# Editing a nanobody against a bacterial Rrf2 family transcriptional regulator

The target was a bacterial Rrf2 family transcriptional regulator, or possibly one domain of it: MSASSKLSNSVKALCFLAKHHPVPQNSACISMDTGINASKLRRHLSALAKAGILRTIQGAAGGFVLKKAPEDIHLQEIYCALEDRKAFHLDITTNPDNTVEETTIVNNYFLDLFTEIQVEIEDKMRTIKLSHIINHISDNKGV

The starting nanobody, numbered sequentially rather than by an antibody scheme, was: QVQLQESGGGLVQPGGSLRLSCAASGTIIKNKAMGWYRQAPGKERELVASIYSEDIAFYAESVEGRFTISRDNVKNTLYLQMNSLKPEDTAMYYCRDSDRDSWGQGTQVTVSS

This is the structural model for those sequences.
């Protein structure tokens, strides 16, 4: 099981908001530019606002605006705000009272292993800033 | 070695304007995260504005609509145009190369009648 598209779609939206900062952008404008489904996008933007990455402006000319500078926005906090699925998902909801001891030991081994791997993934995400992604896009345009 | 030298500070009346400059050497500022920070007496250093590739910019809420960050890639110089200055803008202003975590020495801006 891999991570969903929530993270990459949200990064696309944040890059668009950075491009237009400080002008608020509503979800329809962001959806048109990014091609992301508007309903799905609204849920992501709302989660990012709740996490303090975005702020909202009320009214007809309102929308979303970055609250933090791109160099202060790390990929892990975007991931965390979206409450996205983990990289590995082990289904161990079978009845443990009826499970033989060896199966229980193996299940616990993989739970621990996947927890450790997830920590390493999130540690890598903490090293990646939105500003690096913005600059990377510019470096690769026009090929 | 990256060297950043700020200039353009001074004493100005409320409502006035100043333009700060930051001459960079030892690095090319094009398409880099560059920024202006300020520190008022007794306060922590705070971000004022940052600029990124393609002149994408971010502004602190307190300066939106009054300040404009820009750069001249030929002169390798970062600018901060400050309009409608208030006494609250009084601070030492610093230029920063965010990628290298390099700072200039600062230029004083004082807004007083």
């Amino acid at each position: 099981m891999s991570a969903s598209s929530k993270l990459s779609n949200s990064v696309k939206a944040l890059c668009f908001l950075a491009k237009h900062h400080p002008v608020p952008q509503n979800s329809a404008c962001i959806s048109m530019d990014t091609g992301i489904n508007a309903s799905k996008l609204r849920r992501h933007l709302s989660a990012l606002a709740k996490a303090g990455i975005l702020r909202t402006i009320q009214g007809a000319a309102g929308g979303f605006v970055l609250k933090k500078a791109p160099e202060d926005i790390h990929l892990q906090e975007i991931y965390c705000a979206l409450e996205d699925r983990k990289a590995f998902h082990l289904d161990i909801t079978t009845n443990p009272d009826n499970t033989v001891e060896e199966t229980t030991i193996v299940n616990n081994y993989f739970l621990d292993l996947f927890t450790e791997i997830q920590v390493e993934i999130e540690d890598k995400m903490r090293t990646i800033k939105l500003s690096h992604i913005i600059n990377h896009i510019s470096d690769n345009k026009g090929v | 070695q990256v060297q950043l030298q700020e200039s353009g500070g001074g004493l100005v009346q409320p409502g006035g304007s100043l333009r700060l400059s930051c001459a960079a050497s030892g690095t090319i500022i094009k398409n880099k995260a560059m920024g202006w920070y300020r520190q008022a007496p007794g306060k922590e250093r705070e971000l004022v504005a940052s600029i990124y590739s393609e002149d994408i910019a971010f502004y602190a809420e307190s300066v939106e609509g009054r300040f404009t960050i820009s750069r001249d890639n030929v002169k390798n110089t970062l600018y901060l145009q400050m309009n409608s200055l208030k006494p609250e803008d009084t601070a030492m202003y610093y230029c920063r190369d965010s990628d290298r975590d390099s700072w200039g020495q600062g230029t004083q801006v004082t807004v007083s009648s």

All structures and effects on binding here were predicted, not measured, and may be mistaken.

## I to M at position 56

Changing I to M at position 56, in the binder's CDR2, made predicted binding far weaker. I56 had rested against the target's A18 and K19, whereas the variant could not be placed reliably on the target. A long, flexible methionine may have fitted less well than the compact, branched isoleucine. The starting design remained the parent sequence.

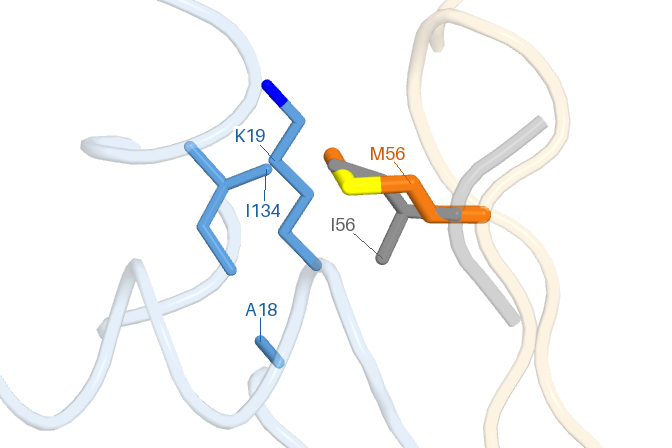
I to M at position 56, with the old side chain in gray, the new one in orange and target residues A18, K19 and I134 in blue. Here and below, any dashes link polar atoms that lie close in one sampled model; only those that persist from model to model count as bonds in the text.

## A to T at position 57

Next door in CDR2, A to T at position 57 was predicted to impair binding and was dropped. Alanine had only grazed the target's A18 and H21, and threonine grazed just H21. The binder's E54 also stopped packing against target K141, but these small changes did not clearly explain the result.

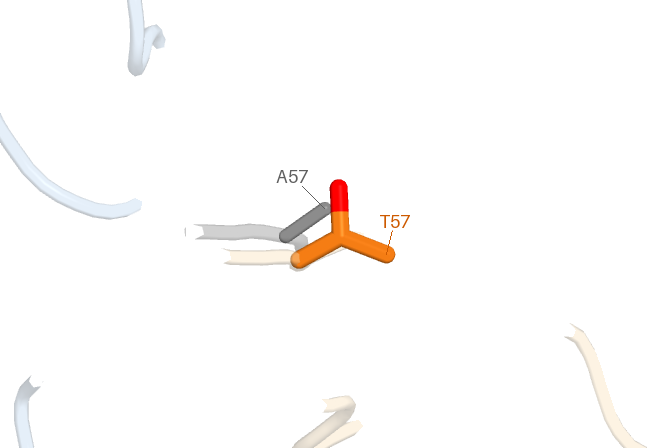
A to T at position 57, with no target residue near enough to be drawn.

## I to L at position 56

Predicted binding was weaker with I to L at position 56, so isoleucine stayed. Leucine kept the contact with target K19 but lost A18, while the binder's E54 lost its contacts with target S138 and K141. Leucine is an isomer of isoleucine that branches farther from the backbone, which suggests that shape mattered here as well as hydrophobicity.

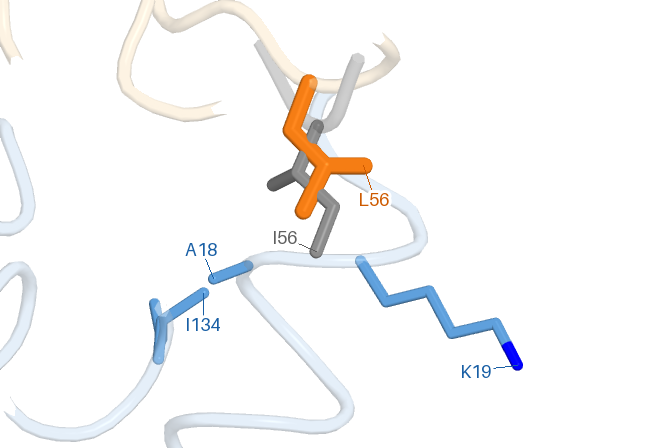
I to L at position 56, beside target residues A18, K19 and I134.

## Y to M at position 52

The CDR2 edit Y to M at position 52 was predicted to diminish binding and was not kept. Tyrosine had lain against the target's P70, E71 and S131 and hydrogen-bonded to E71. Methionine reached P70, S131 and I134 but no longer engaged E71, so it apparently replaced only part of what tyrosine supplied.

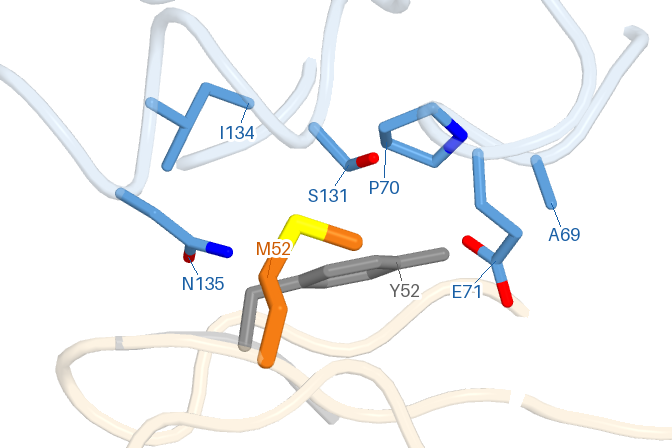
Y to M at position 52, among target residues including P70, E71, S131 and I134.

## F to Y at position 58

F to Y at position 58, also in CDR2, was predicted to be harmless, though no improvement. Both rings nestled against the target's H21 and its stretch from L66 to P70. The added hydroxyl bonded to the backbone of target K67, perhaps only repaying the cost of giving up its bonds to water. The parent sequence kept phenylalanine.

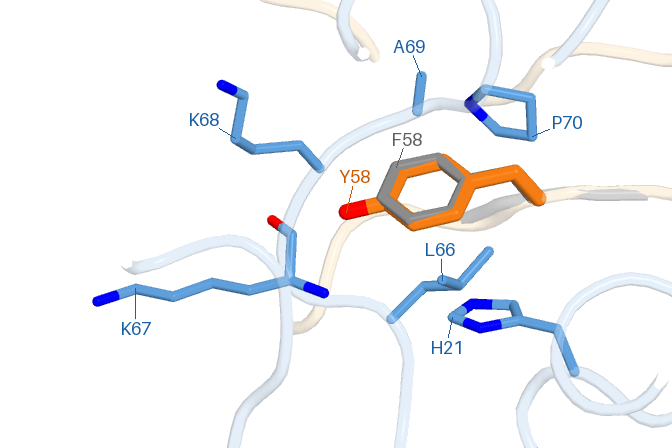
F to Y at position 58, with target residues H21 and L66 through P70.

## Y to S at position 52

With Y to S at position 52, predicted binding was much weaker, and the edit was discarded. No dependable model of the complex emerged. Serine retains a hydroxyl, but it was probably too short to cover the target's P70 and S131 or to reach E71 as tyrosine had.

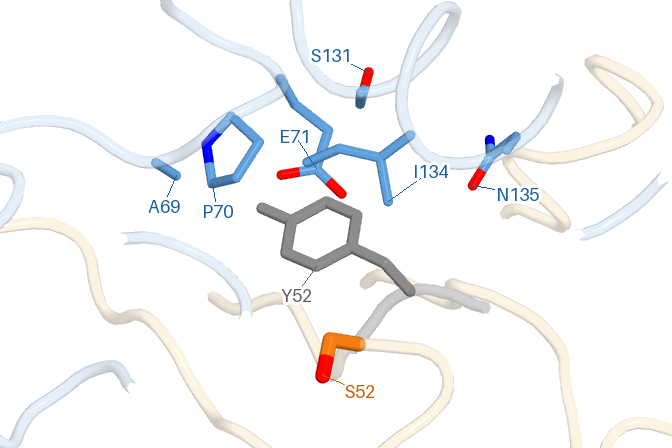
Y to S at position 52, near target residues including P70, E71 and S131.

## Y to F at position 52

Y to F at position 52 was predicted to be very harmful, and tyrosine stayed. Phenylalanine lacks the hydroxyl that can bond to target E71, and the variant had no convincing bound arrangement. That points to a role for the hydroxyl, although methionine also lacks one and suffered less. The contacts did not explain that difference.

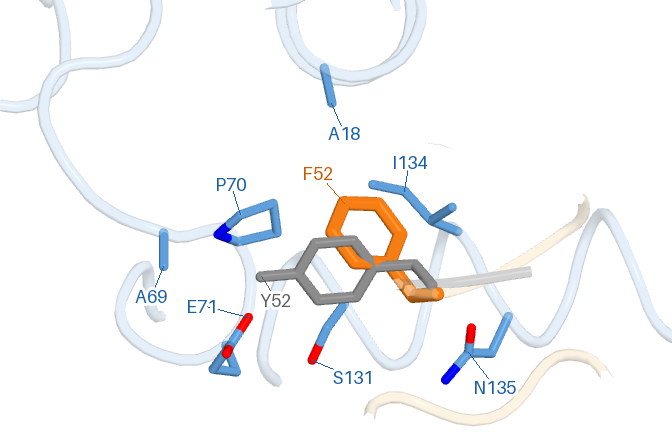
Y to F at position 52, with target residues including A18, P70, E71 and S131.

## F to K at position 58

Changing F to K at position 58 was predicted to impair binding severely, leaving the parent sequence as it was. The variant's position on the target was uncertain. Since phenylalanine and tyrosine had performed alike, the target surface at H21 and L66 to P70 seemed to prefer a broad ring. Lysine's positive charge may also have been unwelcome near the target's K67 and K68.

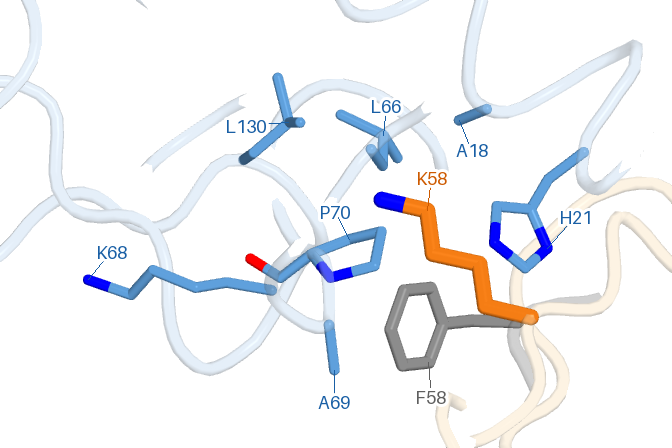
F to K at position 58, with the variant laid onto the earlier design's pose, near target residues including H21, L66, K68 and P70.

## E to G at position 54

Predicted binding was stronger with E to G at position 54 in CDR2, and this variant became the parent sequence. Glutamate had touched the target's S138 and formed a salt bridge with K141; glycine merely brushed S138. Meanwhile the binder's S53 gave up a side-chain hydrogen bond to target N135, gained one to D139, and bonded through its backbone to S138.

Glycine's flexible backbone may have let the loop settle better against this target helix. Exposed salt bridges often contribute little, because water already stabilizes both charges.

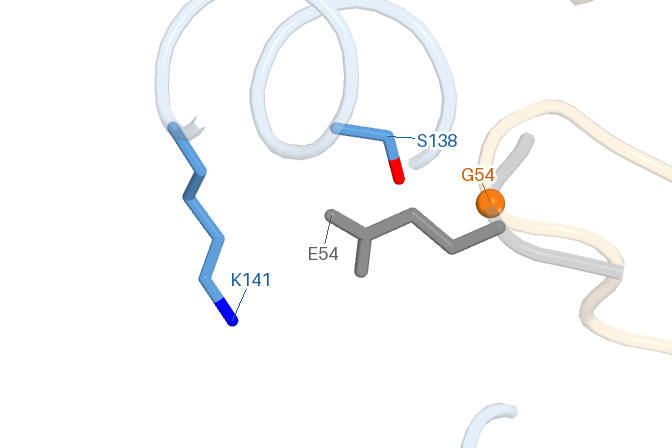
E to G at position 54, beside target residues S138 and K141.

## A to T at position 57, with G54

On the new parent sequence, A to T at position 57 was again predicted to diminish binding and was set aside. Both side chains made only glancing contact with the target's A18 and H21, so the contacts offered no explanation.

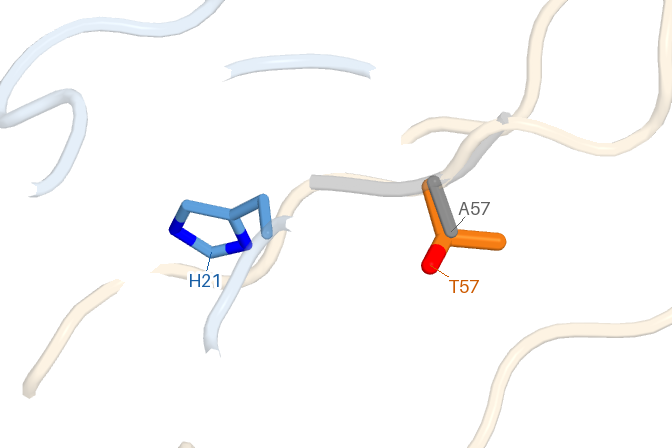
A to T at position 57, beside target residue H21.

## Y to R at position 52

Y to R at position 52 made predicted binding far weaker and was not adopted. Arginine could in principle pair with the target's E71, but the variant yielded no trustworthy complex. A complementary charge was apparently no substitute for tyrosine's fit against P70, E71 and S131.

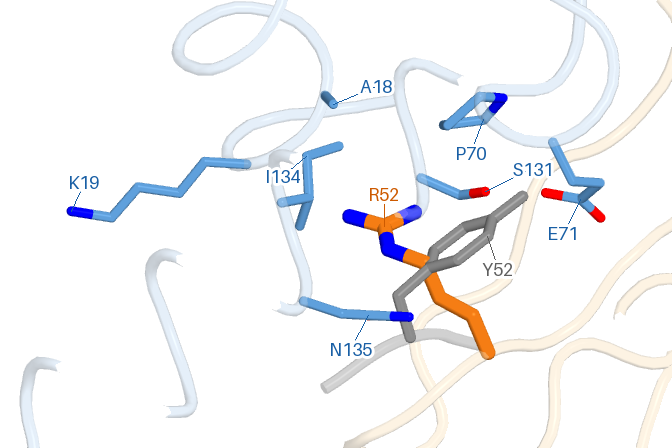
Y to R at position 52, among target residues including K19, P70, E71 and S131.

## A to T at position 33

In CDR1, A to T at position 33 was predicted to boost binding greatly. Alanine had scarcely reached the target's N135. Threonine hydrogen-bonded to it and also packed against target E71. With both a hydroxyl and a methyl group, threonine probably made use of space that alanine had left empty. This variant, carrying T33 and G54, became the parent sequence.

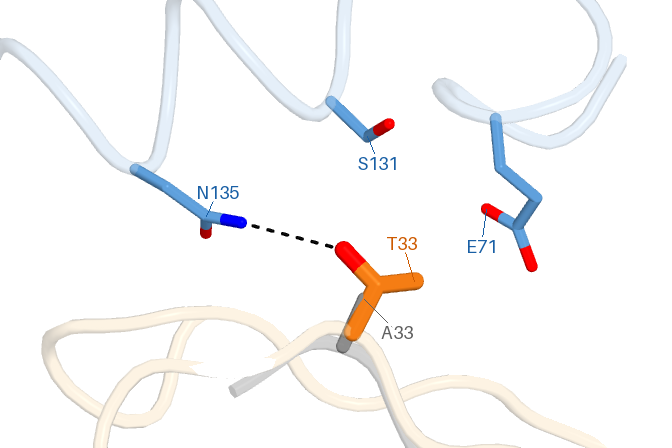
A to T at position 33, with target residues E71, S131 and N135.

## I to D at position 56

I to D at position 56 was predicted to be harmful and was not carried forward. Aspartate touched target K19 without forming a salt bridge, and lost A18. The binder's N31 and T33 stopped packing against target D139 and E71, respectively, and the backbone bond to target S138 passed from S53 to G54. As with leucine, losing the nonpolar contact with A18 may have contributed.

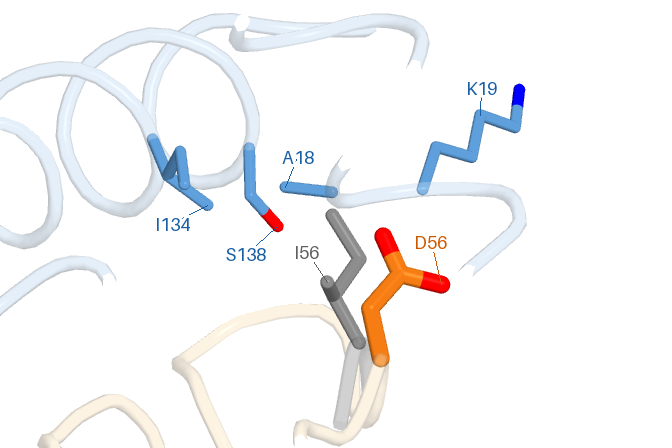
I to D at position 56, near target residues A18, K19, I134 and S138.

## Y to D at position 52

Predicted binding was much weaker after Y to D at position 52, so the parent sequence stood. The variant could not be positioned with confidence. Aspartate removed the ring that had covered the target's P70 and S131, and would presumably have put a negative charge near target E71.

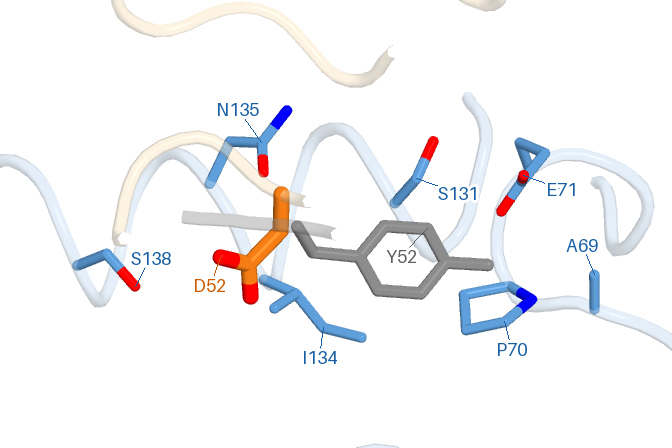
Y to D at position 52, with target residues including P70, E71, S131 and N135.

## S to A at position 53

S to A at position 53, in CDR2, left predicted binding about the same, and serine was retained. Alanine preserved the packing and backbone hydrogen bond with target N135. The bonds to target S138 and D139 disappeared, as did the contact between the binder's N31 and D139. Those interactions therefore seemed dispensable, which cautions against crediting them with the earlier gain from G54.

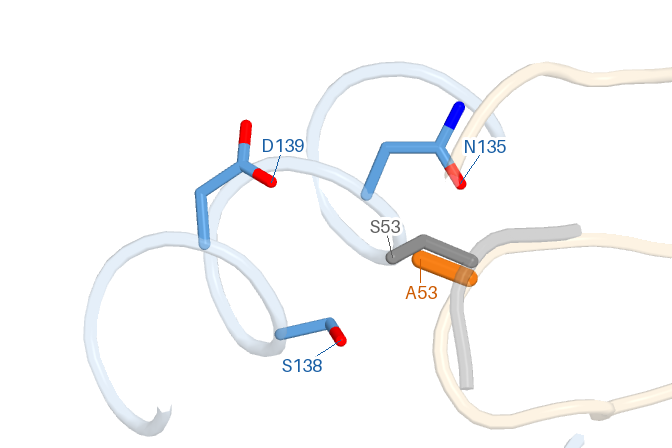
S to A at position 53, beside target residues N135, S138 and D139.

## S to D at position 53

S to D at position 53 was predicted to impair binding and was dropped. The binder shifted, and aspartate met the target's I134 and S138 while losing serine's contacts with N135 and D139. The binder's Y52 left target E71 and gained contacts with A18, T33 picked up target S131, and N31 lost target D139. The new contacts apparently did not make up for disturbing the old fit.

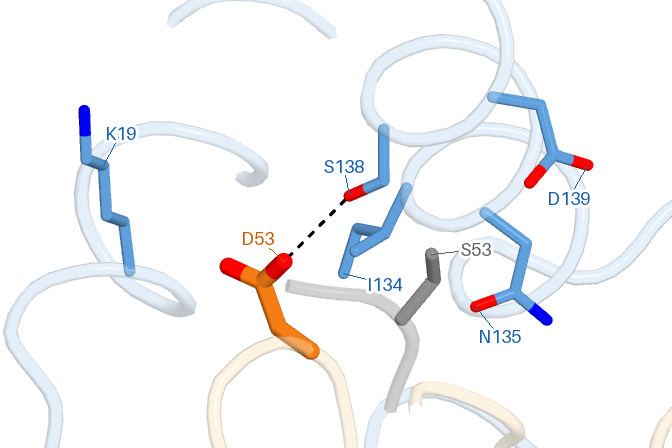
S to D at position 53, among target residues K19, I134, N135, S138 and D139.

## S to E at position 53

S to E at position 53 was predicted to diminish binding sharply, so serine stayed. Glutamate kept the backbone bonds to the target's N135 and S138 but brought its negative charge close to D139, making repulsion a likely cause. The binder's N31, Y52 and I56 also lost packing against target D139, E71 and A18, respectively, although its S98 gained contact with E71.

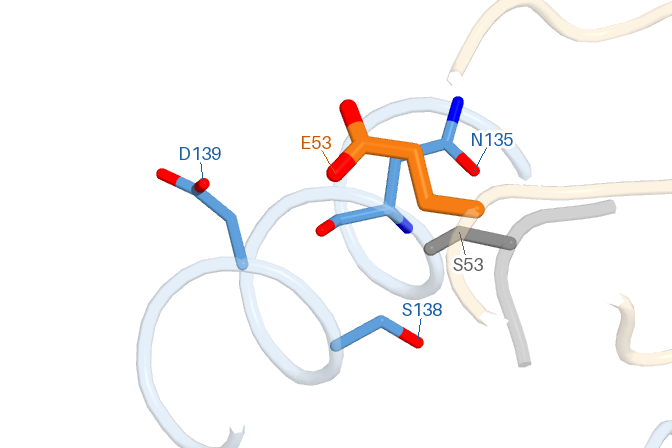
S to E at position 53, with target residues N135, S138 and D139.

## Y to S at position 52, with T33 and G54

On this parent sequence, Y to S at position 52 was again predicted to be very harmful and was discarded. This time the complex could be modelled, and serine only skimmed the target's S131, I134 and N135, with none of tyrosine's hold on P70 or E71. The binder's N31 also lost target D139. The gains elsewhere had evidently not made Y52 expendable.

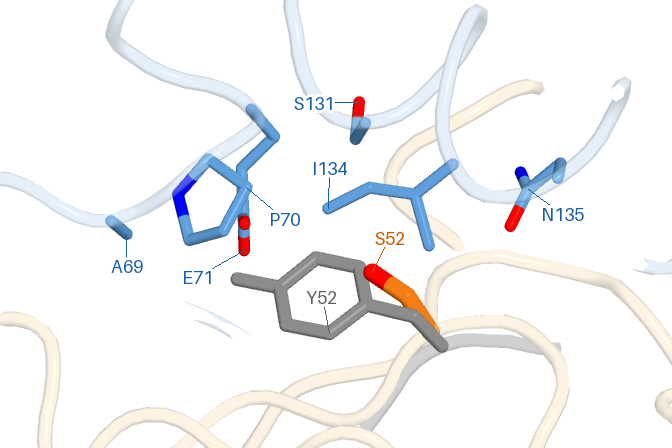
Y to S at position 52, near target residues including P70, E71, S131, I134 and N135.

## The resulting design and what the target favors

The best design combined E to G at position 54 with A to T at position 33. Its predicted binding was far stronger than that of the starting nanobody, and its interface was modelled with confidence.

Its sequence was: QVQLQESGGGLVQPGGSLRLSCAASGTIIKNKTMGWYRQAPGKERELVASIYSGDIAFYAESVEGRFTISRDNVKNTLYLQMNSLKPEDTAMYYCRDSDRDSWGQGTQVTVSS

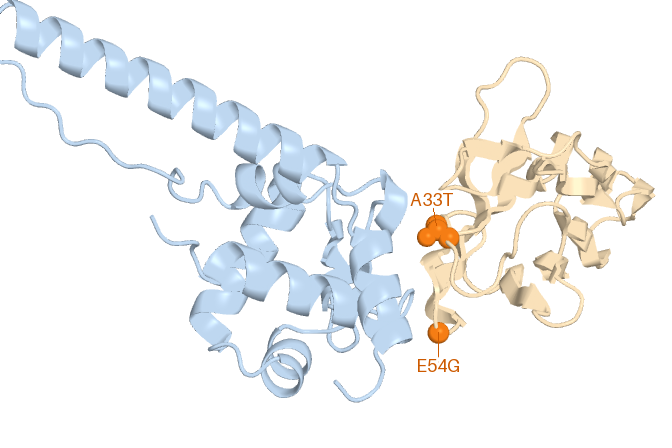
The whole final complex, with the target in pale blue, the binder in pale orange and the side chains that differ from the start as orange spheres.

The predictions favored an interface carried mainly by the binder's CDR2. Position 52 called for tyrosine, packed against target P70, E71 and S131 and hydrogen-bonded to E71. Position 58 accepted either phenylalanine or tyrosine against target H21 and L66 to P70, and position 56 did best with isoleucine against target A18 and K19. Small residues suited the part of the loop facing the target's N135 to D139: serine or alanine at 53, and glycine at 54. In CDR1, threonine at 33 linked target E71 and N135.

The binder's S50 bonded to target E71, its Y59 to target H21, and its framework residues E61 and E64 formed salt bridges with target R55, but no edit tested their importance.

The predictions disfavored acidic side chains at binder position 53, threonine at 57, lysine at 58, and every replacement tried for Y52 or I56, even such close relatives as phenylalanine and leucine. Keeping those two close-fitting side chains was favored over introducing a charge opposite to a nearby one on the target.